Biochemist: The target is a UVR domain-containing protein from Verrucomicrobiota: MKSSYELAMERMGGDDEPLTKEQKQKISEIESKFKAKIAERKIFLEKSVQDALAKGSMEEAEEARNILAQEVLSLEAKAENEKEKVRNSS

The starting minibinder is: SKRKAKQELADVFVEVADFALELSPSEAKAAFSFLNGVLSLFVKEGPVTEEELDALRKDLKKKMKGKDLDEAMDLLKKFADARARFQKAAQ

Computed backbone of the complex, before any changes:
């Protein structure tokens, strides 16, 4: 599933030129790197939410949820930006 | 060029994301609100209006203070400038 950021980047256009083998490999590596980072942060912060709820702290739970939402959005944007730089390399 | 302007705009959004990531956990709500507000302007079709920018400025002033507010306002201006350059290049 594509993020809102990724969809916007696609809509803003870009050349449909074929990617080289090297570009495809770099994009795949970037995707794997950021997917792993996002999964790791989700596991940690979802646990933080549950720990906060278990001790009755709605404030700490909401804080962890906001951190997670912010980190996912930030990491998705950074991933797409890195991929775009690879696409724009000649 | 459109490609260069798109890349510059994306780079500024990443600067906004990095700023949000550097704020303390106690500021996470404000950080997400700012990041999401800029994202909404990033993803919209058509030019960003002064009314939209002013609405986000007002929201920032409610949620941030001091140096963080100053930096967020500088980043918003940088974003608005990059968005305008993209819009012009896309004509």
């Amino acid at each position: 599933m594509k993020s809102s950021y990724e969809l916007a980047m696609e809509r803003m256009g870009g050349d449909d030129e074929p990617l080289t083998k090297e570009q495809k490999q770099k994009i795949s590596e970037i995707e794997s790197k950021f997917k792993a980072k996002i999964a790791e942060r989700k596991i940690f912060l979802e646990k933080s939410v549950q720990d906060a709820l278990a001790k009755g702290s709605m404030e700490e739970a909401e804080e962890a949820r906001n951190i997670l939402a912010q980190e996912v959005l930030s990491l998705e944007a950074k991933a797409e930006n890195e991929k775009e730089k690879v696409r724009n390399s000649s | 060029s459109k490609r260069k302007a798109k890349q510059e705009l994306a780079d500024v959004f990443v600067e906004v994301a990095d700023f949000a990531l550097e704020l303390s956990p106690s500021e996470a709500k404000a950080a997400f609100s700012f990041l999401n507000g800029v994202l909404s302007l990033f993803v919209k079709e058509g030019p960003v209006t002064e009314e939209e920018l002013d609405a986000l400025r007002k929201d920032l002033k409610k949620k941030m203070k001091g140096k963080d507010l100053d930096e967020a306002m500088d980043l918003l201006k940088k974003f608005a400038d990059a968005r305008a350059r993209f819009q012009k290049a896309a004509q």

Structural biologist: Every structure and effect on binding here is a computed prediction, not a measurement.

Biochemist: The first candidate is A31G/F86Y. Binder A31 grazes target Q70, and binder F86 rests against target M12. How does binding fare?

Structural biologist: Predicted binding improves, making this the running best. G31 still grazes Q70, while Y86 keeps the M12 contact and hydrogen-bonds to its backbone. Tyrosine's hydroxyl may help, but neither edit is tested alone.

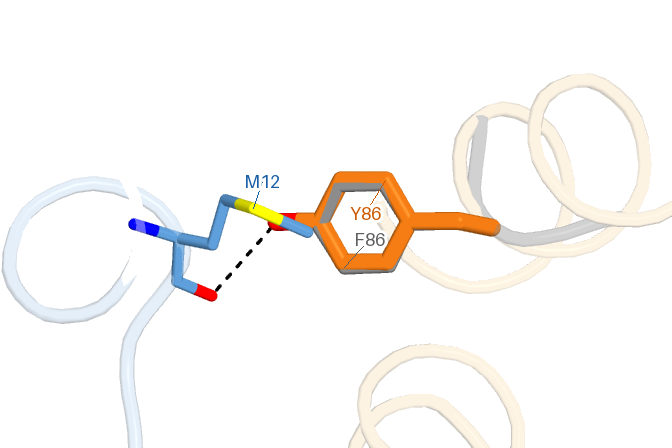
F86Y beside target M12, with the old side chain gray, the new one orange and target residues blue. The close-ups each come from a single predicted structure, whose polar contacts are dashed; only those that persist from model to model count as bonds in the text.

Biochemist: Binder L35, in helix 2, touches target Q70 and L73. Does L35T make the binder less sticky?

Structural biologist: No, it is predicted to be stickier, and the edit is kept. Threonine retains both contacts and hydrogen-bonds to Q70, whose amide probably prefers a polar partner.

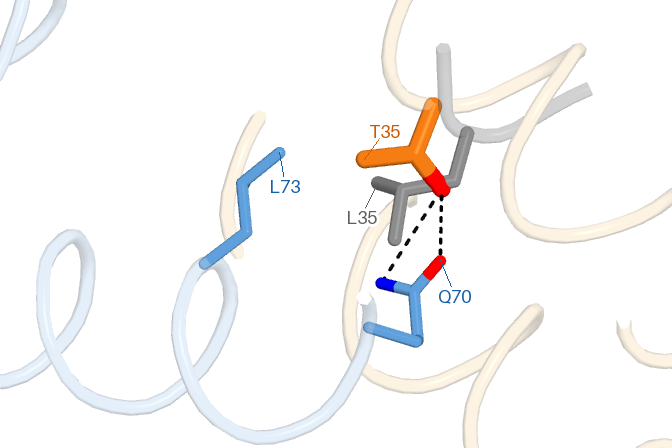
L35T with target Q70 and L73.

Biochemist: In the binder, A10 touches target M9 and N81, A17 meets S74, P25 meets I67, and K29 reaches E62 and N66. Would A10L/A17P/P25R/K29R make the complex more or less stable?

Structural biologist: Much less stable, as modelled. L10 gains target E84 and P17 gains L73, but neither arginine holds a contact. Proline may also distort helix 1, though the blame cannot be divided.

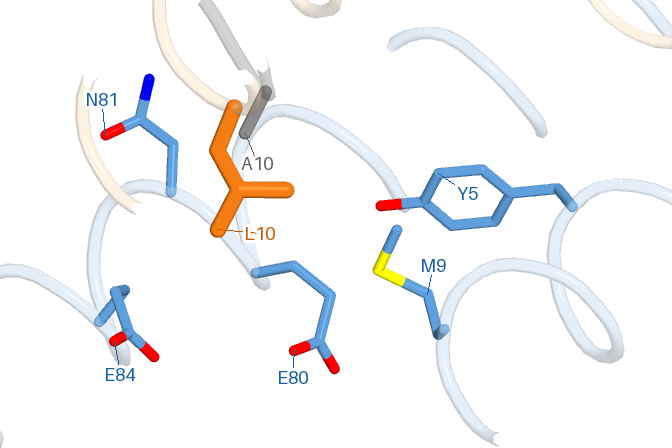
A10L near target M9, N81 and E84.

Biochemist: Characterise E27Q/F32I/L39Q/F42L. Binder E27 has no lasting partner, F32 touches target A69 and Q70, L39 meets Y5, and F42 covers Y5, A8, M9 and M12.

Structural biologist: Computed binding improves, so all four join the running best. I32 adds target N66 and a backbone hydrogen bond to Q70. Q27 stays free, Q39 keeps Y5, and L42 keeps Y5 and M12. Smaller side chains may seat helix 2 better than the phenylalanines, but no edit is isolated.

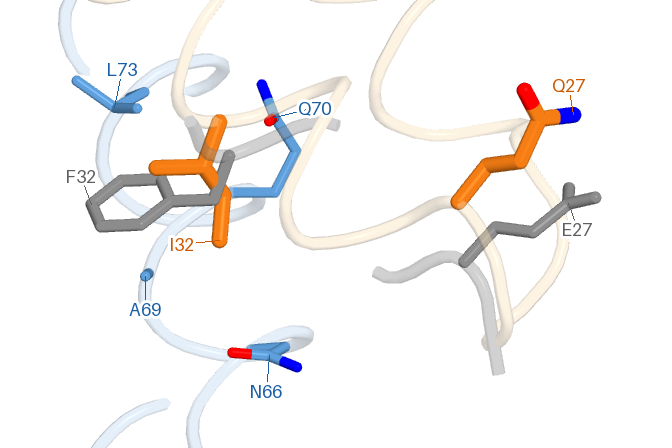
F32I and E27Q, with target N66, A69, Q70 and L73.

Biochemist: Binder T35 hydrogen-bonds to target Q70 and touches L73. Is the reversal, T35L, less sticky?

Structural biologist: Yes, far less in the prediction, so T35 stays. Leucine touches both residues but cannot make that hydrogen bond, supporting the idea that Q70 wants a polar partner.

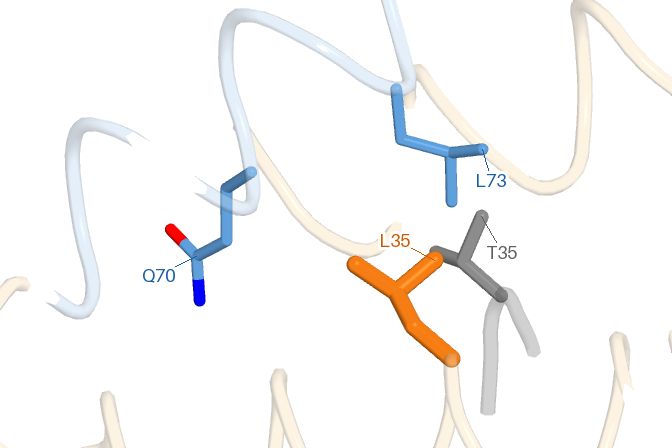
T35L with target Q70 and L73.

Biochemist: Binder A20, in helix 1, also lies against target Q70. Would A20D raise or lower the complex's stability?

Structural biologist: Expected stability is about equal, and A20 stays. Aspartate hydrogen-bonds to Q70, while binder I32 and T35 lose their hydrogen bonds to it. That looks like an even trade.

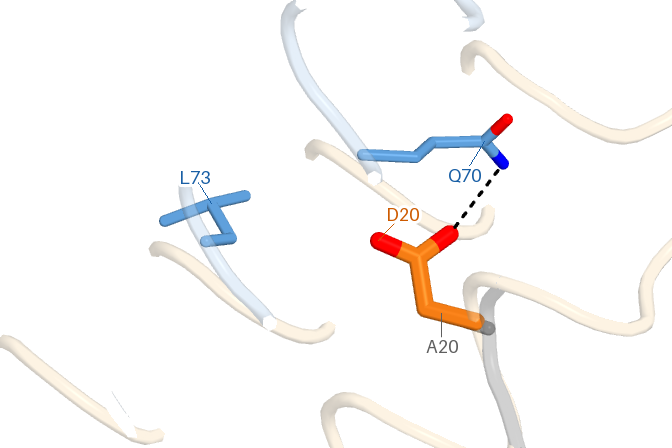
A20D near target Q70 and L73.

Biochemist: What does A17V/I32R/N36D/K61A do to binding? Binder A17 touches target S74, I32 spans N66, A69 and Q70, N36 brushes L73, and K61 has no regular contact.

Structural biologist: Predicted binding is badly impaired. V17 adds target L73, and R32 hydrogen-bonds to N66 but loses Q70. Neither D36 nor A61 engages the target. New charges may suit this uncharged patch poorly, though any of the edits could contribute.

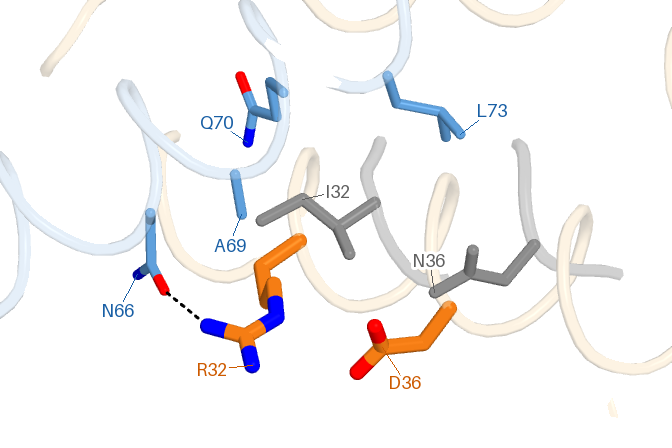
I32R and N36D, with target N66, A69, Q70 and L73.

Biochemist: Binder F13, in helix 1, contacts target Y5 and A77. Does F13L loosen the binder's grip?

Structural biologist: Yes, the modelled grip is much weaker. Leucine keeps Y5 but loses A77. The larger aromatic ring is probably needed to bridge these two helical parts of the target.

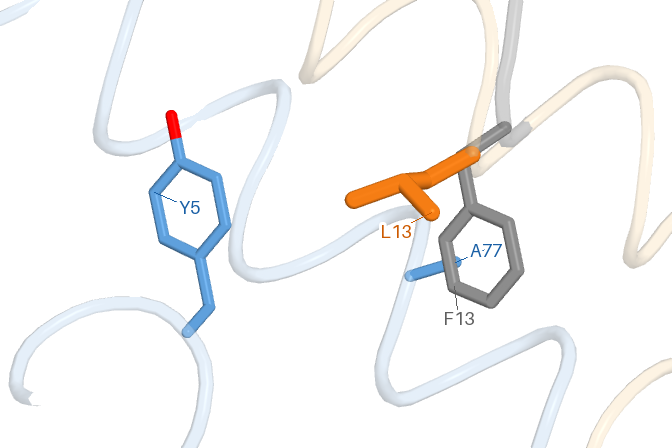
F13L with target Y5 and A77.

Biochemist: Binder P25, in the loop before helix 2, now rests on target E63. With P25L, is the complex more or less stable?

Structural biologist: Far less stable, by prediction. Leucine touches target I67 instead, and contacts change as far away as binder K2. Proline's rigid backbone may help position the helices.

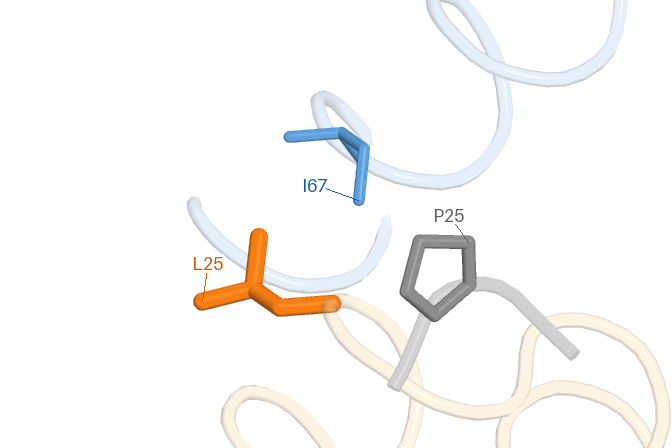
P25L near target I67, with the old binder laid onto the new pose.

Biochemist: Describe binding with R3Q/L42R. Binder R3 hydrogen-bonds to the backbone of target R87, and L42 lies against Y5 and M12.

Structural biologist: Computed binding falls sharply. Q3 hydrogen-bonds to target N88, while R42 keeps Y5 but exchanges M12 for a salt bridge with E76, and the binder shifts position. Arginine may be drawn off the hydrophobic patch, but R3Q could matter too.

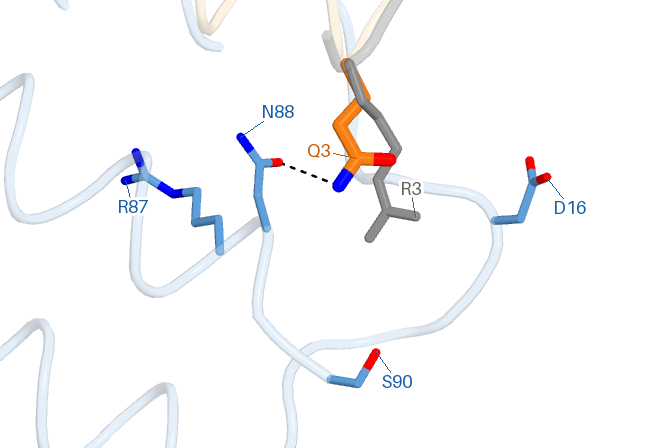
R3Q near target D16, R87, N88 and S90.

Biochemist: Binder D11, in helix 1, hydrogen-bonds to target N81. Is D11E less sticky?

Structural biologist: No, it is predicted to be about equally sticky, and D11 stays. The longer glutamate only skims target N81 and K85, suggesting that this hydrogen bond contributes little.

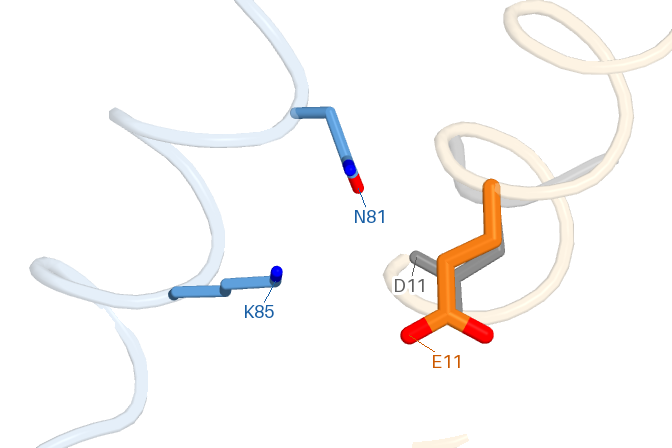
D11E with target N81 and K85.

Biochemist: Binder V14 sits against target A77, K78 and N81, and V43 against Y5 and A8. Would V14N/V43Y steady or unsettle the complex?

Structural biologist: It is expected to be much less stable. No reliable arrangement emerges, so contacts cannot explain the result.

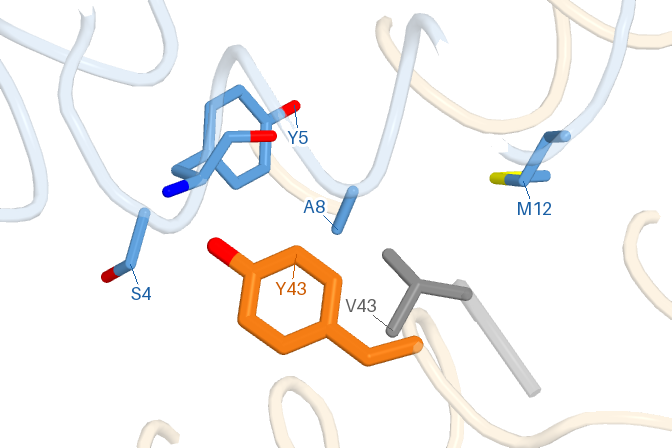
V43Y with target S4, Y5, A8 and M12.

Biochemist: A17L/V43Y replaces that same helix 2 valine, along with the alanine touching target S74. What happens to binding?

Structural biologist: Predicted binding is greatly impaired. L17 adds target L73, and Y43 keeps Y5 and A8 while hydrogen-bonding to Y5's backbone. Despite the added contacts, either larger side chain may crowd closely fitted helices.

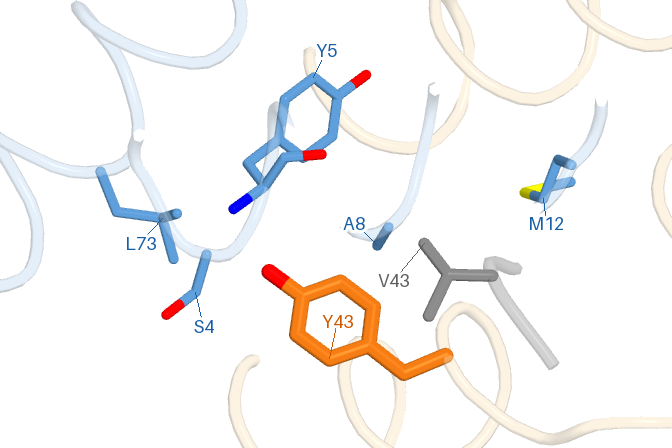
V43Y near target Y5, A8, M12 and L73.

Biochemist: Binder I32 contacts target N66, A69 and Q70, and L42 contacts Y5 and M12. Does I32R/L42F reduce stickiness?

Structural biologist: Yes, the computed loss is large. R32 again hydrogen-bonds to N66 and leaves Q70, while F42 regains target A8 and M9. Either losing Q70 or restoring the bulky ring could be responsible.

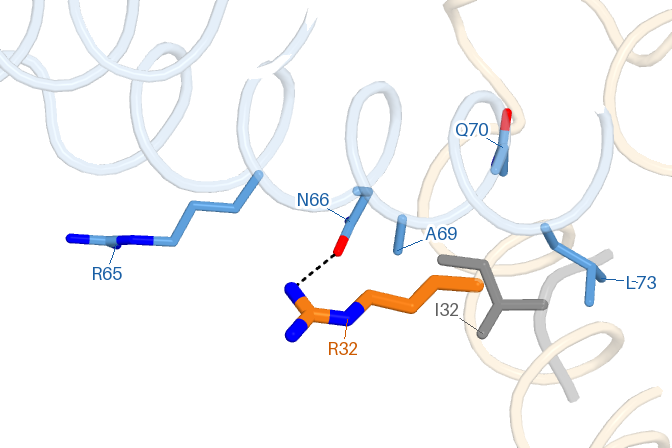
I32R near target N66, A69 and Q70.

Biochemist: Binder K29 forms a salt bridge with target E62, and L42 has those same Y5 and M12 contacts. Would K29R/L42F give a more or less stable complex?

Structural biologist: Much less stable, as modelled. R29 preserves the salt bridge, and F42 again adds target A8 and M9. Both candidates restoring F42 fare poorly, which casts suspicion on the ring, but R29 has also appeared only in losing candidates.

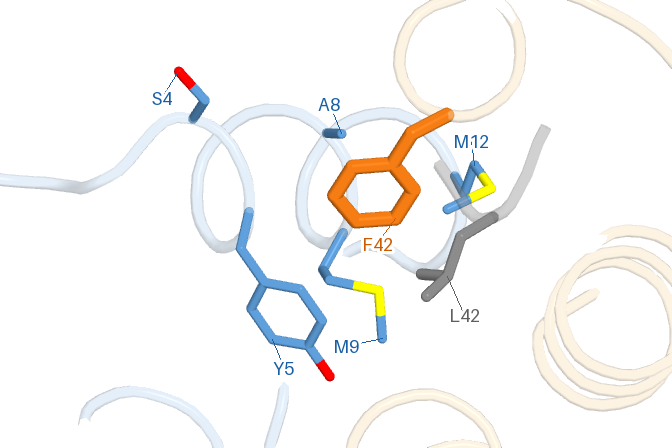
L42F with target Y5, A8, M9 and M12.

Biochemist: Characterise P25K, which replaces the binder's loop proline beside target E63.

Structural biologist: Predicted binding is much worse. Lysine forms no salt bridge with E63 and merely brushes target I67. Since hydrophobic and charged replacements both suffer, proline's shape is probably what counts.

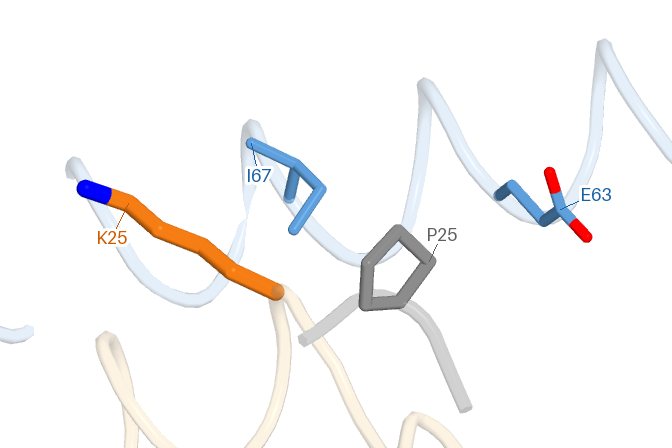
P25K near target E63 and I67.

Biochemist: With L42I, replacing the leucine on target Y5 and M12, does the binder become less sticky?

Structural biologist: No, expected stickiness is about the same, and L42 stays. Isoleucine keeps Y5 but loses M12, so a medium-sized aliphatic side chain against Y5 may suffice.

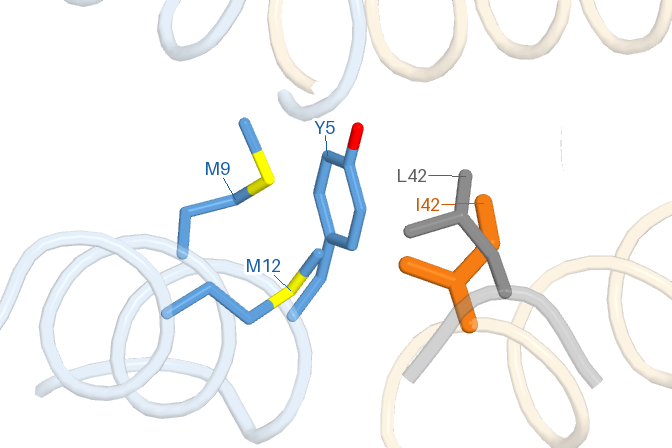
L42I with target Y5, M9 and M12.

Biochemist: Which design is best overall?

Structural biologist: The fourth candidate, carrying E27Q/A31G/F32I/L35T/L39Q/F42L/F86Y. It is predicted to bind far better than the start, with a confidently modelled interface.

Its sequence is: SKRKAKQELADVFVEVADFALELSPSQAKAGISFTNGVQSLLVKEGPVTEEELDALRKDLKKKMKGKDLDEAMDLLKKFADARARYQKAAQ

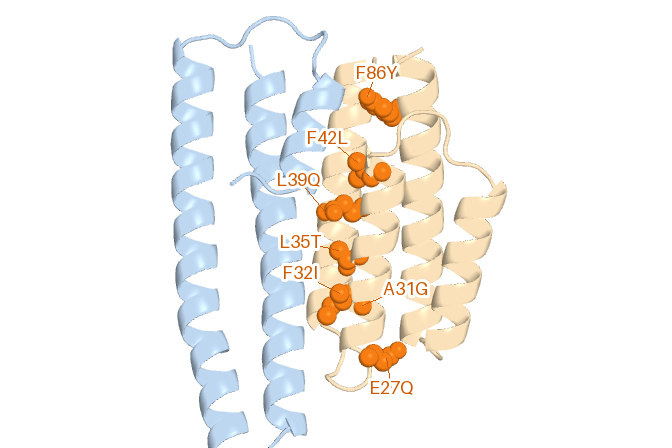
The final complex, with the target pale blue, the binder pale orange and side chains that differ from the start as orange spheres.

Biochemist: What does this target want from a binder?

Structural biologist: The predictions favor an interface carried by binder helices 1 and 2. Single edits give the clearest lessons: aromatic F13 bridging target Y5 and A77, rigid P25 in the connecting loop, and small, polar T35 hydrogen-bonding to target Q70.

Combined edits suggest, less firmly, medium-sized aliphatic residues at binder positions 32 and 42, compact nonpolar ones at 14, 17 and 43, and tyrosine at 86 against target M12. Binder K2, K6, D18 and K29 form salt bridges with target D15, E84, K78 and E62, respectively, though their individual value is untested.

The predictions argue against replacing P25 or putting leucine at 13 or 35. More tentatively, they discourage arginine at 32 or 42, phenylalanine at 42, and extra bulk at 17 or 43, even where it adds contacts.